Side-chain changes in a nanobody designed against a DUF1428 protein

The nanobody covered a surface of the DUF1428 domain-containing protein from Rhodobacterales that ran from a helical stretch through a loop to a strand. This surface mixed methionines, phenylalanines and other nonpolar residues with several acidic side chains and a lysine. All structures and outcomes described here were computed, and none was measured.

Target sequence: MSYFQIAIIPVPTAQKEAYLRVSTGMAPFFKEFGALQVFEGWGAFVPPGEVTSLPMAVQLGPDETVVTSFIEWPDMASAEACMTAMETDERIAALGDMPFDGKRMIFGTFETLLKA

Starting nanobody sequence: EVQLVESGGGVVQPGRSLRLSCAASGFKINLHAMHWVRQAPGKGLEWIGNIYNSRNIEYNPSLKSLVTISRDDSTNTLYLQMNSLRAEDTAIYYCARGPFLLFSGYYGDDEPLSWGKGTLVTVSS

In silico complex, binder last:
């Protein structure tokens, strides 16, 4: 059974192209470490919510868009090896500044219970 | 091997400015939260600030008007610019490597992963 990681990220709306450029550069790195699928999604319809919501969860500011990143892994070891290697990788470093506030990014890793 | 080497310390007169450098090796400085911390004689550690990227630089509110943190990714060097120095700014100044940028808000990230040996700044007439 696979695993997947989800990140929810508050990205300045004006930085959509910068986000895509960075994520495009990162995707081959994930694939090199065995990622089965990589999706990057720009918020299209993200309800503000009443009790909770994706905007609330990341303290979304004015002029920001909710972005999701999804990475499926065959096992936890692959995901961990990728994260460790990324910390010192020259190709990742060459991408420059991340176009978002990393402190408000939230993420988690999940065991796949159902894939249809 | 991860190493952090501070330089630029010395004796300066009050009211002067000083720029400290931290040369990093064994990792890429733009992939980690990077910190400046100081310790005055007989005192505890005082956080000066950090840099996550060019858009996210945080300062100790009590020092914000006196310091500027920057970095040069091409030379893998962190900088601390200090202005209008006072006698109470006498301290050993350390640079410190925080967690990987994407994880900086994830753990108890108040504890740096590695530290330099420090550079002494003495402000006296």
């Amino acid at each position: 059974m696979s695993y997947f990681q989800i990140a929810i990220i508050p990205v300045p709306t004006a930085q959509k192209e910068a986000y895509l450029r960075v994520s495009t550069g990162m995707a081959p790195f994930f694939k090199e470490f065995g990622a089965l699928q990589v999706f990057e999604g720009w918020g299209a319809f993200v309800p503000p919510g009443e009790v909770t919501s994706l905007p609330m969860a990341v303290q979304l500011g004015p002029d920001e868009t909710v972005v999701t990143s999804f990475i499926e892994w065959p096992d936890m070891a692959s995901a961990e090896a990728c994260m460790t290697a990324m910390e010192t990788d020259e190709r990742i470093a060459a991408l420059g500044d991340m176009p978002f506030d990393g402190k408000r990014m939230i993420f988690g890793t999940f065991e796949t219970l159902l894939k249809a | 091997e991860v190493q952090l080497v501070e330089s630029g310390g010395g004796v300066v007169q009050p009211g002067r400015s000083l720029r400290l450098s931290c040369a990093a090796s064994g990792f890429k400085i733009n992939l980690h939260a990077m910190h400046w911390v100081r310790q005055a004689p007989g005192k505890g550690l005082e956080w000066i600030g950090n840099i996550y990227n060019s858009r996210n630089i945080e300062y100790n509110p009590s020092l914000k008007s006196l310091v500027t943190i920057s970095r040069d990714d091409s030379t893998n060097t962190l900088y601390l610019q200090m202005n209008s120095l006072r006698a109470e700014d006498t301290a050993i100044y350390y640079c410190a490597r925080g967690p990987f940028l994407l994880f900086s808000g994830y753990y108890g990230d108040d504890e740096p992963l590695s530290w330099g040996k420090g550079t002494l700044v003495t402000v006296s007439s």

Residues were numbered sequentially along each chain, not by an antibody scheme. The binder's CDR1 loop lay against target residues Glu87 to Ala93, CDR2 followed Asp97 to Lys103, and CDR3 reached nonpolar target residues including Met83, Met98 and Phe107. Each mutant was compared with its parent, the best design up to that point.

The first mutant, N56Y+L101V, replaced Asn56 in CDR2, which hydrogen-bonded to target Asp101, and Leu101 in CDR3, which had no lasting target contact. In short, better binding was predicted. Tyr56 lay against target Phe100 and Asp101, while Val101 only grazed target Met98 and Gly102. The broad aromatic ring may have offered more than the hydrogen bond it displaced, although the two changes were not separated. Both were carried forward.

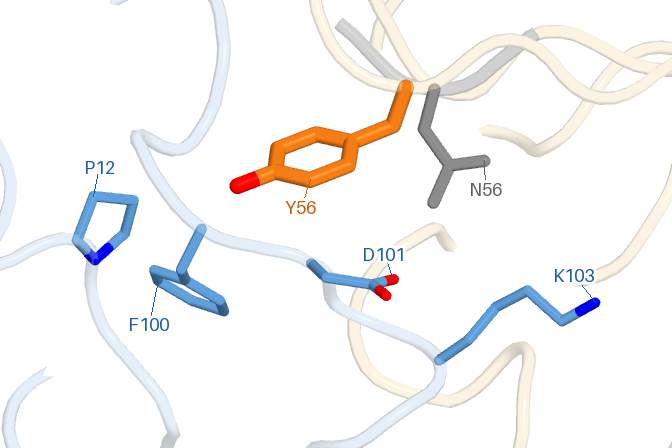
N56Y is shown near target Phe100 and Asp101, with the old side chain gray, the new one orange and target residues blue. These views use one predicted model apiece and draw its polar contacts as dashes; the description keeps to bonds found in a majority of the models.

L31Y+R55Y altered Leu31 in CDR1, which rested on target Thr88, Ile92 and Ala93, and Arg55 in CDR2, which brushed target Gln15. Scoring suggested much poorer binding to the target. Tyr31 contacted target Ile92, Ala93 and Gly96 and made two backbone hydrogen bonds, and Tyr55 met target Pro99. However, binder His32 lost its hydrogen bond to the backbone of target Glu87. The larger ring at position 31 may have unsettled CDR1, though either change could have been responsible.

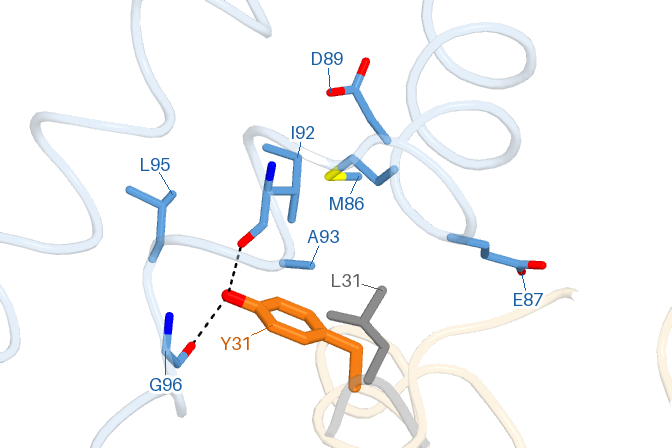
L31Y is shown with target Glu87, Ile92, Ala93 and Gly96.

F100M replaced the binder's Phe100, a CDR3 ring lying on target Met86 and Glu87. One would expect this mutant to bind more weakly than the parent. Met100 reached the same residues, but several CDR1 contacts disappeared, including the His32 hydrogen bond. A rigid ring probably supported the neighboring loop on the helix better than a flexible chain did.

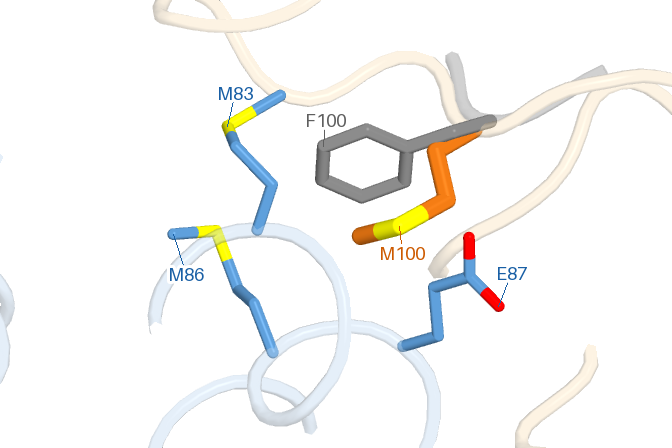
F100M is shown with target Met83, Met86 and Glu87.

N30S+Y56P changed Asn30 in CDR1, which touched target Ala93 and hydrogen-bonded to its backbone, and Tyr56, which covered target Phe100 and Asp101. The prediction, in brief, was worse binding. Ser30 scarcely reached target Ala93, and Pro56 made no persistent contact. Serine was probably too short to keep the bond, while proline removed the aromatic surface and may have constrained CDR2.

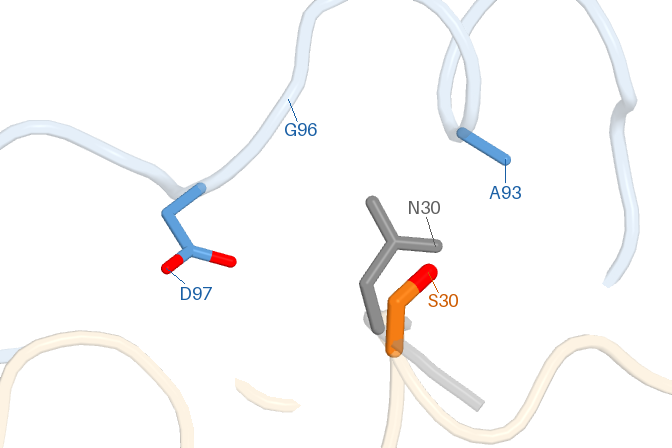
N30S is shown with target Ala93, Gly96 and Asp97.

S54K replaced Ser54 in CDR2, which in the parent made only marginal contact with target Asp97. Scoring pointed to better binding. Lys54 hydrogen-bonded to that aspartate through its backbone, and binder Tyr52 gained a hydrogen bond to target Asp101. The lysine formed no salt bridge, so the benefit may have come from a better-seated loop or a general attraction to this acidic stretch. The mutant became the parent.

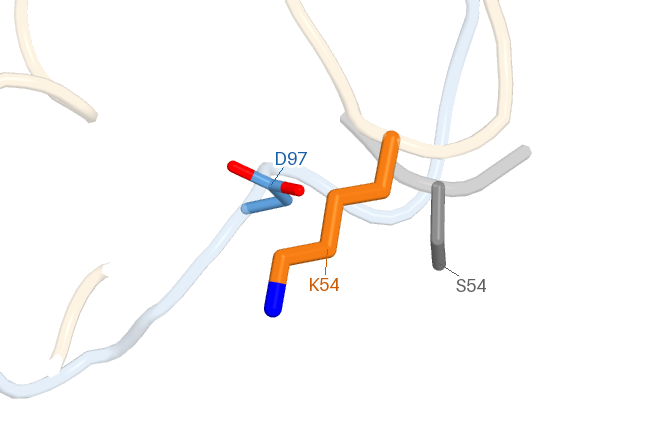
S54K is shown beside target Asp97.

L31G removed the CDR1 side chain that sat against target Thr88, Ile92 and Ala93. This mutant would be expected to bind far more weakly than the parent. Gly31 had no stable contact with the target, and new interactions elsewhere, including a salt bridge from binder Lys28 to target Glu90, did not compensate. Lost nonpolar packing on the helix, perhaps with added loop flexibility, was the likely cause.

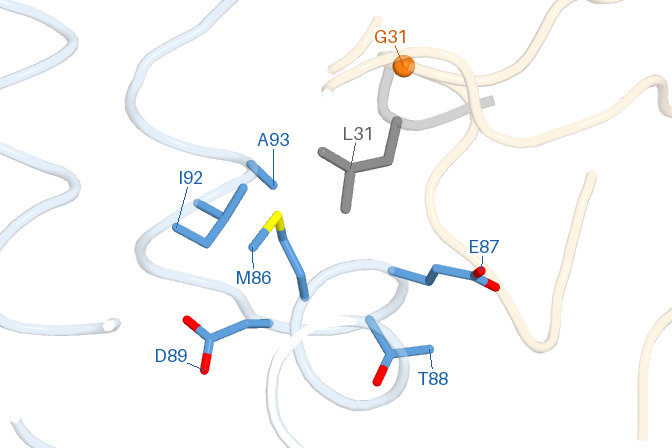
L31G is shown with target Thr88, Ile92 and Ala93.

Y56N+S104G exchanged the tyrosine on target Phe100 and Asp101 for the original asparagine and trimmed Ser104 in CDR3, which lightly touched target Lys103. Put briefly, binding was predicted to worsen. Asn56 regained its hydrogen bond to target Asp101, and Gly104 made no lasting contact. Binder Tyr52 and Asn53 lost their bonds to target Asp101 and the Met98 backbone, respectively. The ring may therefore have helped seat CDR2, although the glycine could also have contributed.

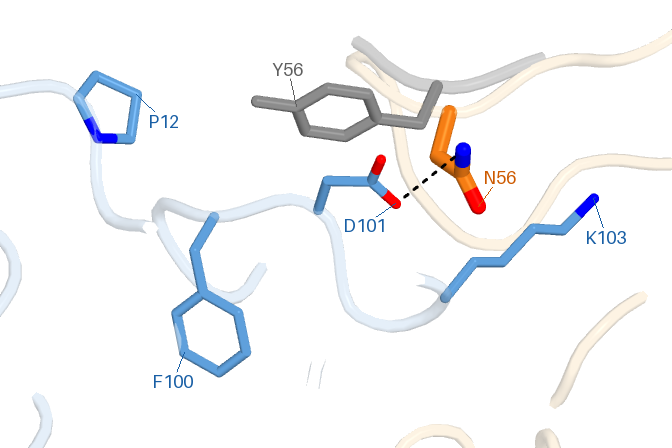
Y56N is shown with target Pro12, Phe100, Asp101 and Lys103.

Y52W+F100R altered Tyr52 in CDR2, which bonded to target Asp101 and leaned on Lys103, and binder Phe100, which lay on target Met86 and Glu87. Scoring indicated much poorer binding. Trp52 contacted target Gly102 and Lys103 without the hydrogen bond, and Arg100 formed a salt bridge with target Glu87 but left Met86. The nanobody shifted on the surface, and Leu31 came away from target Thr88 and Ala93. The new charge pair apparently could not offset the combined losses.

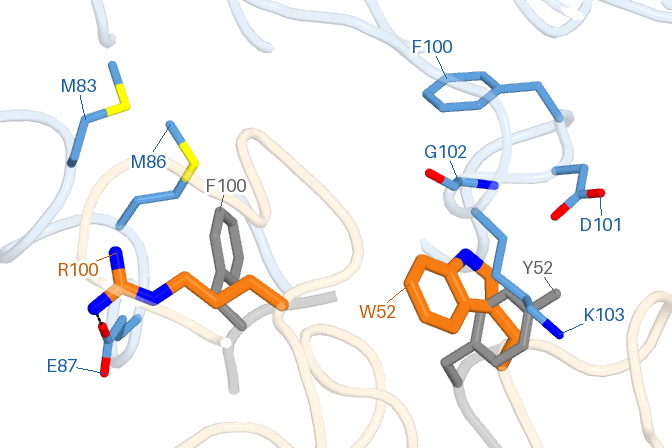
Y52W+F100R is shown with target Met86, Glu87, Asp101 and Lys103.

K54S+Y56N restored the original residues in place of Lys54, whose backbone bonded to target Asp97, and Tyr56, which rested on target Phe100 and Asp101. The computed verdict was likely worse binding. Ser54 bonded to target Asp97 through both backbone and side chain, but Asn56 hardly touched target Asp101, and binder Tyr52 lost its bond to that residue. The extra serine bond seemed to be worth less than the lysine and tyrosine together.

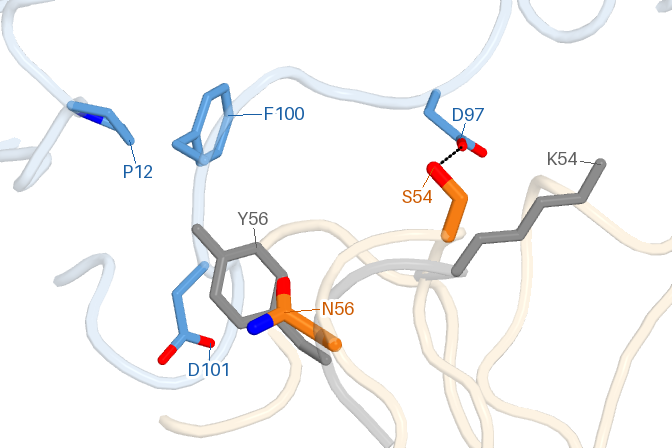
K54S+Y56N is shown with target Asp97, Phe100 and Asp101.

K28Y+Y52R replaced Lys28 in CDR1, which lay along target Glu90 and Ala93, and Tyr52, which engaged target Asp101 and Lys103. Scoring the pair suggested better binding. Tyr28 spread across target Thr88, Asp89, Glu90 and Ala93. Arg52 formed a salt bridge with target Asp101 while staying against the similarly charged Lys103. Wider packing and the new charge pair plausibly outweighed that repulsion, though neither change could be credited alone. Both entered the parent.

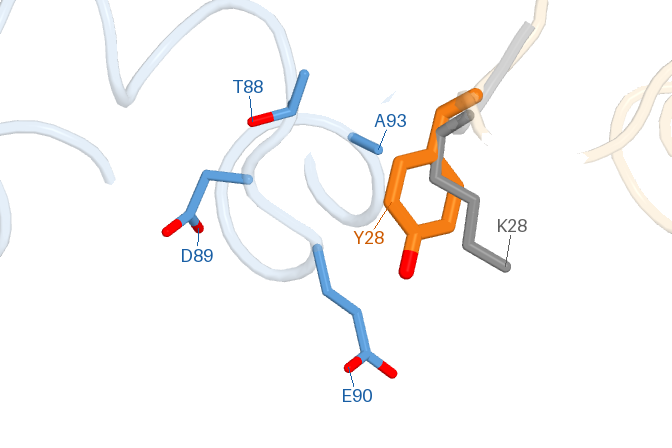
K28Y is shown with target Thr88, Asp89, Glu90 and Ala93.

Y28K+R52W changed Tyr28, which covered target Thr88 to Glu90 and Ala93, and Arg52, the salt-bridge partner of target Asp101. One would expect weaker binding than with the parent. Lys28 kept only target Glu90 and Ala93, Trp52 kept only target Lys103, and binder Leu102 lost contact with target Met105. The narrower CDR1 contact and the missing salt bridge were both plausible causes.

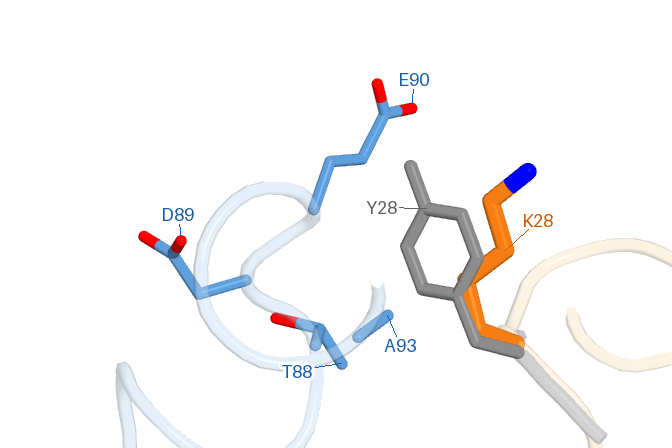
Y28K is shown with target Thr88, Asp89, Glu90 and Ala93.

Y28K+Y56N reverted two tyrosines, one lying around target Asp89 and the other on target Phe100 and Asp101. In short, the prediction was worse binding. Lys28 again fell short of target Thr88 and Asp89, and Asn56 touched target Asp101 but not Phe100. Since Arg52 was retained, the result suggested that one or both rings mattered in their own right.

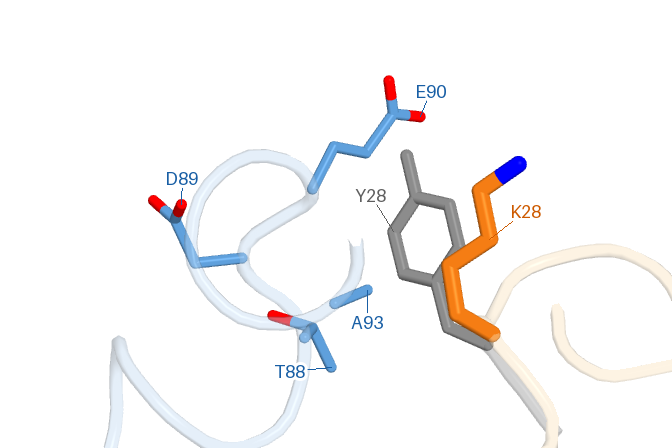
Y28K is shown beside target Thr88 to Glu90 and Ala93.

G108D introduced an acidic side chain at Gly108, a CDR3 position with no regular target contact. Scoring suggested essentially unchanged binding. Asp108 also stayed clear of the target, which probably explained why its charge was tolerated. The parent was retained.

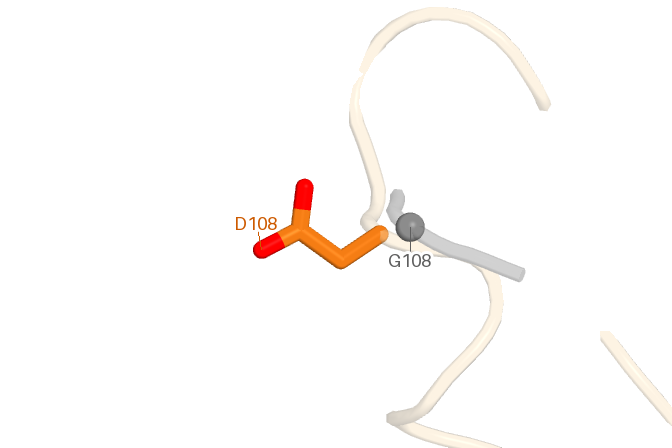
G108D is shown with no target residue near enough to be drawn.

V101G+F103G removed two CDR3 side chains: Val101, which skimmed target Gly102 and Lys103, and Phe103, which pressed against target Met83 and Phe107. Far weaker binding than the parent's would be expected. Gly101 and Gly103 only grazed target Gly102 and Met105, respectively, and binder Leu31, His32 and Leu102 also lost contacts. Vacating the nonpolar patch was a likely cause, although two glycines may also have loosened the whole loop.

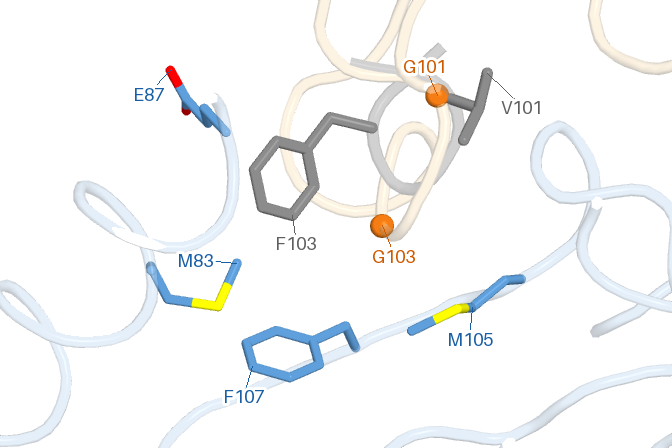
V101G+F103G is shown with target Met83, Glu87, Met105 and Phe107.

N30D+S104M replaced Asn30, which bonded to the backbone of target Ala93, and Ser104, which brushed target Gly102 and Lys103. The predicted result, briefly, was worse binding. Asp30 lost the hydrogen bond and sat near the negative charge of target Asp97, while Met104 rested on target Lys103. Aspartate lacks the amide donor of asparagine, and this, together with repulsion, may have outweighed any gain from the methionine.

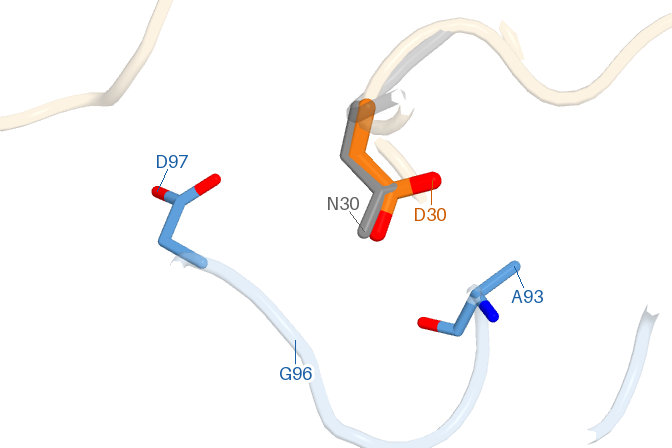
N30D is shown with target Ala93, Gly96 and Asp97.

The best design overall was K28Y+Y52R+S54K+N56Y+L101V. It was predicted to bind far better than the starting nanobody, and its interface was modelled with confidence.

Final nanobody sequence: EVQLVESGGGVVQPGRSLRLSCAASGFYINLHAMHWVRQAPGKGLEWIGNIRNKRYIEYNPSLKSLVTISRDDSTNTLYLQMNSLRAEDTAIYYCARGPFVLFSGYYGDDEPLSWGKGTLVTVSS

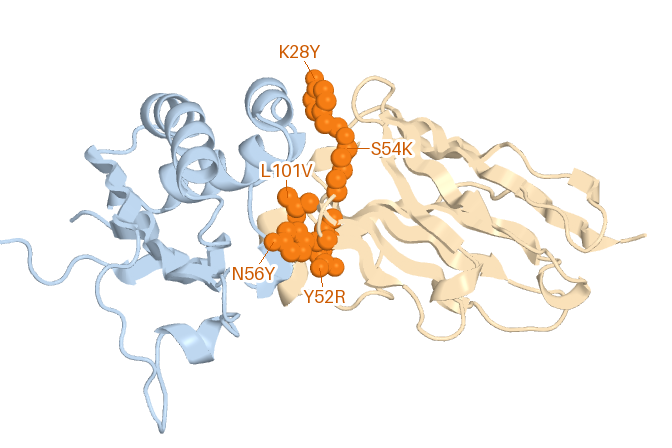
The final complex is shown with the target pale blue, the binder pale orange and the side chains that differ from the start as orange spheres.

On the target's helical stretch, the predictions favored broad packing backed by hydrogen bonds to the backbone. Binder Tyr28 covered target Thr88 to Glu90, the medium-sized aliphatic Leu31 sat on target Ile92 and Ala93, and binder Asn30 and His32 bonded to target Ala93 and Glu87. Along the acidic loop, they favored a CDR2 with basic residues at 52 and 54 and an aromatic ring at 56 against target Phe100. In CDR3 they favored phenylalanines at 100 and 103, facing target Met86, Met83 and Phe107. Binder Asn53, Glu58, Arg71, Leu102 and Tyr106 also contributed contacts but, like His32, were never varied.

The predictions disfavored glycine at binder position 31 and methionine at 100. With less certainty, because the changes came in pairs, they also argued against tyrosine at 31, serine or aspartate at 30, tryptophan at 52, arginine at 100 and loss of the rings at 28, 56 or 103. New hydrogen bonds or salt bridges generally did not improve predicted binding when existing nonpolar packing was given up.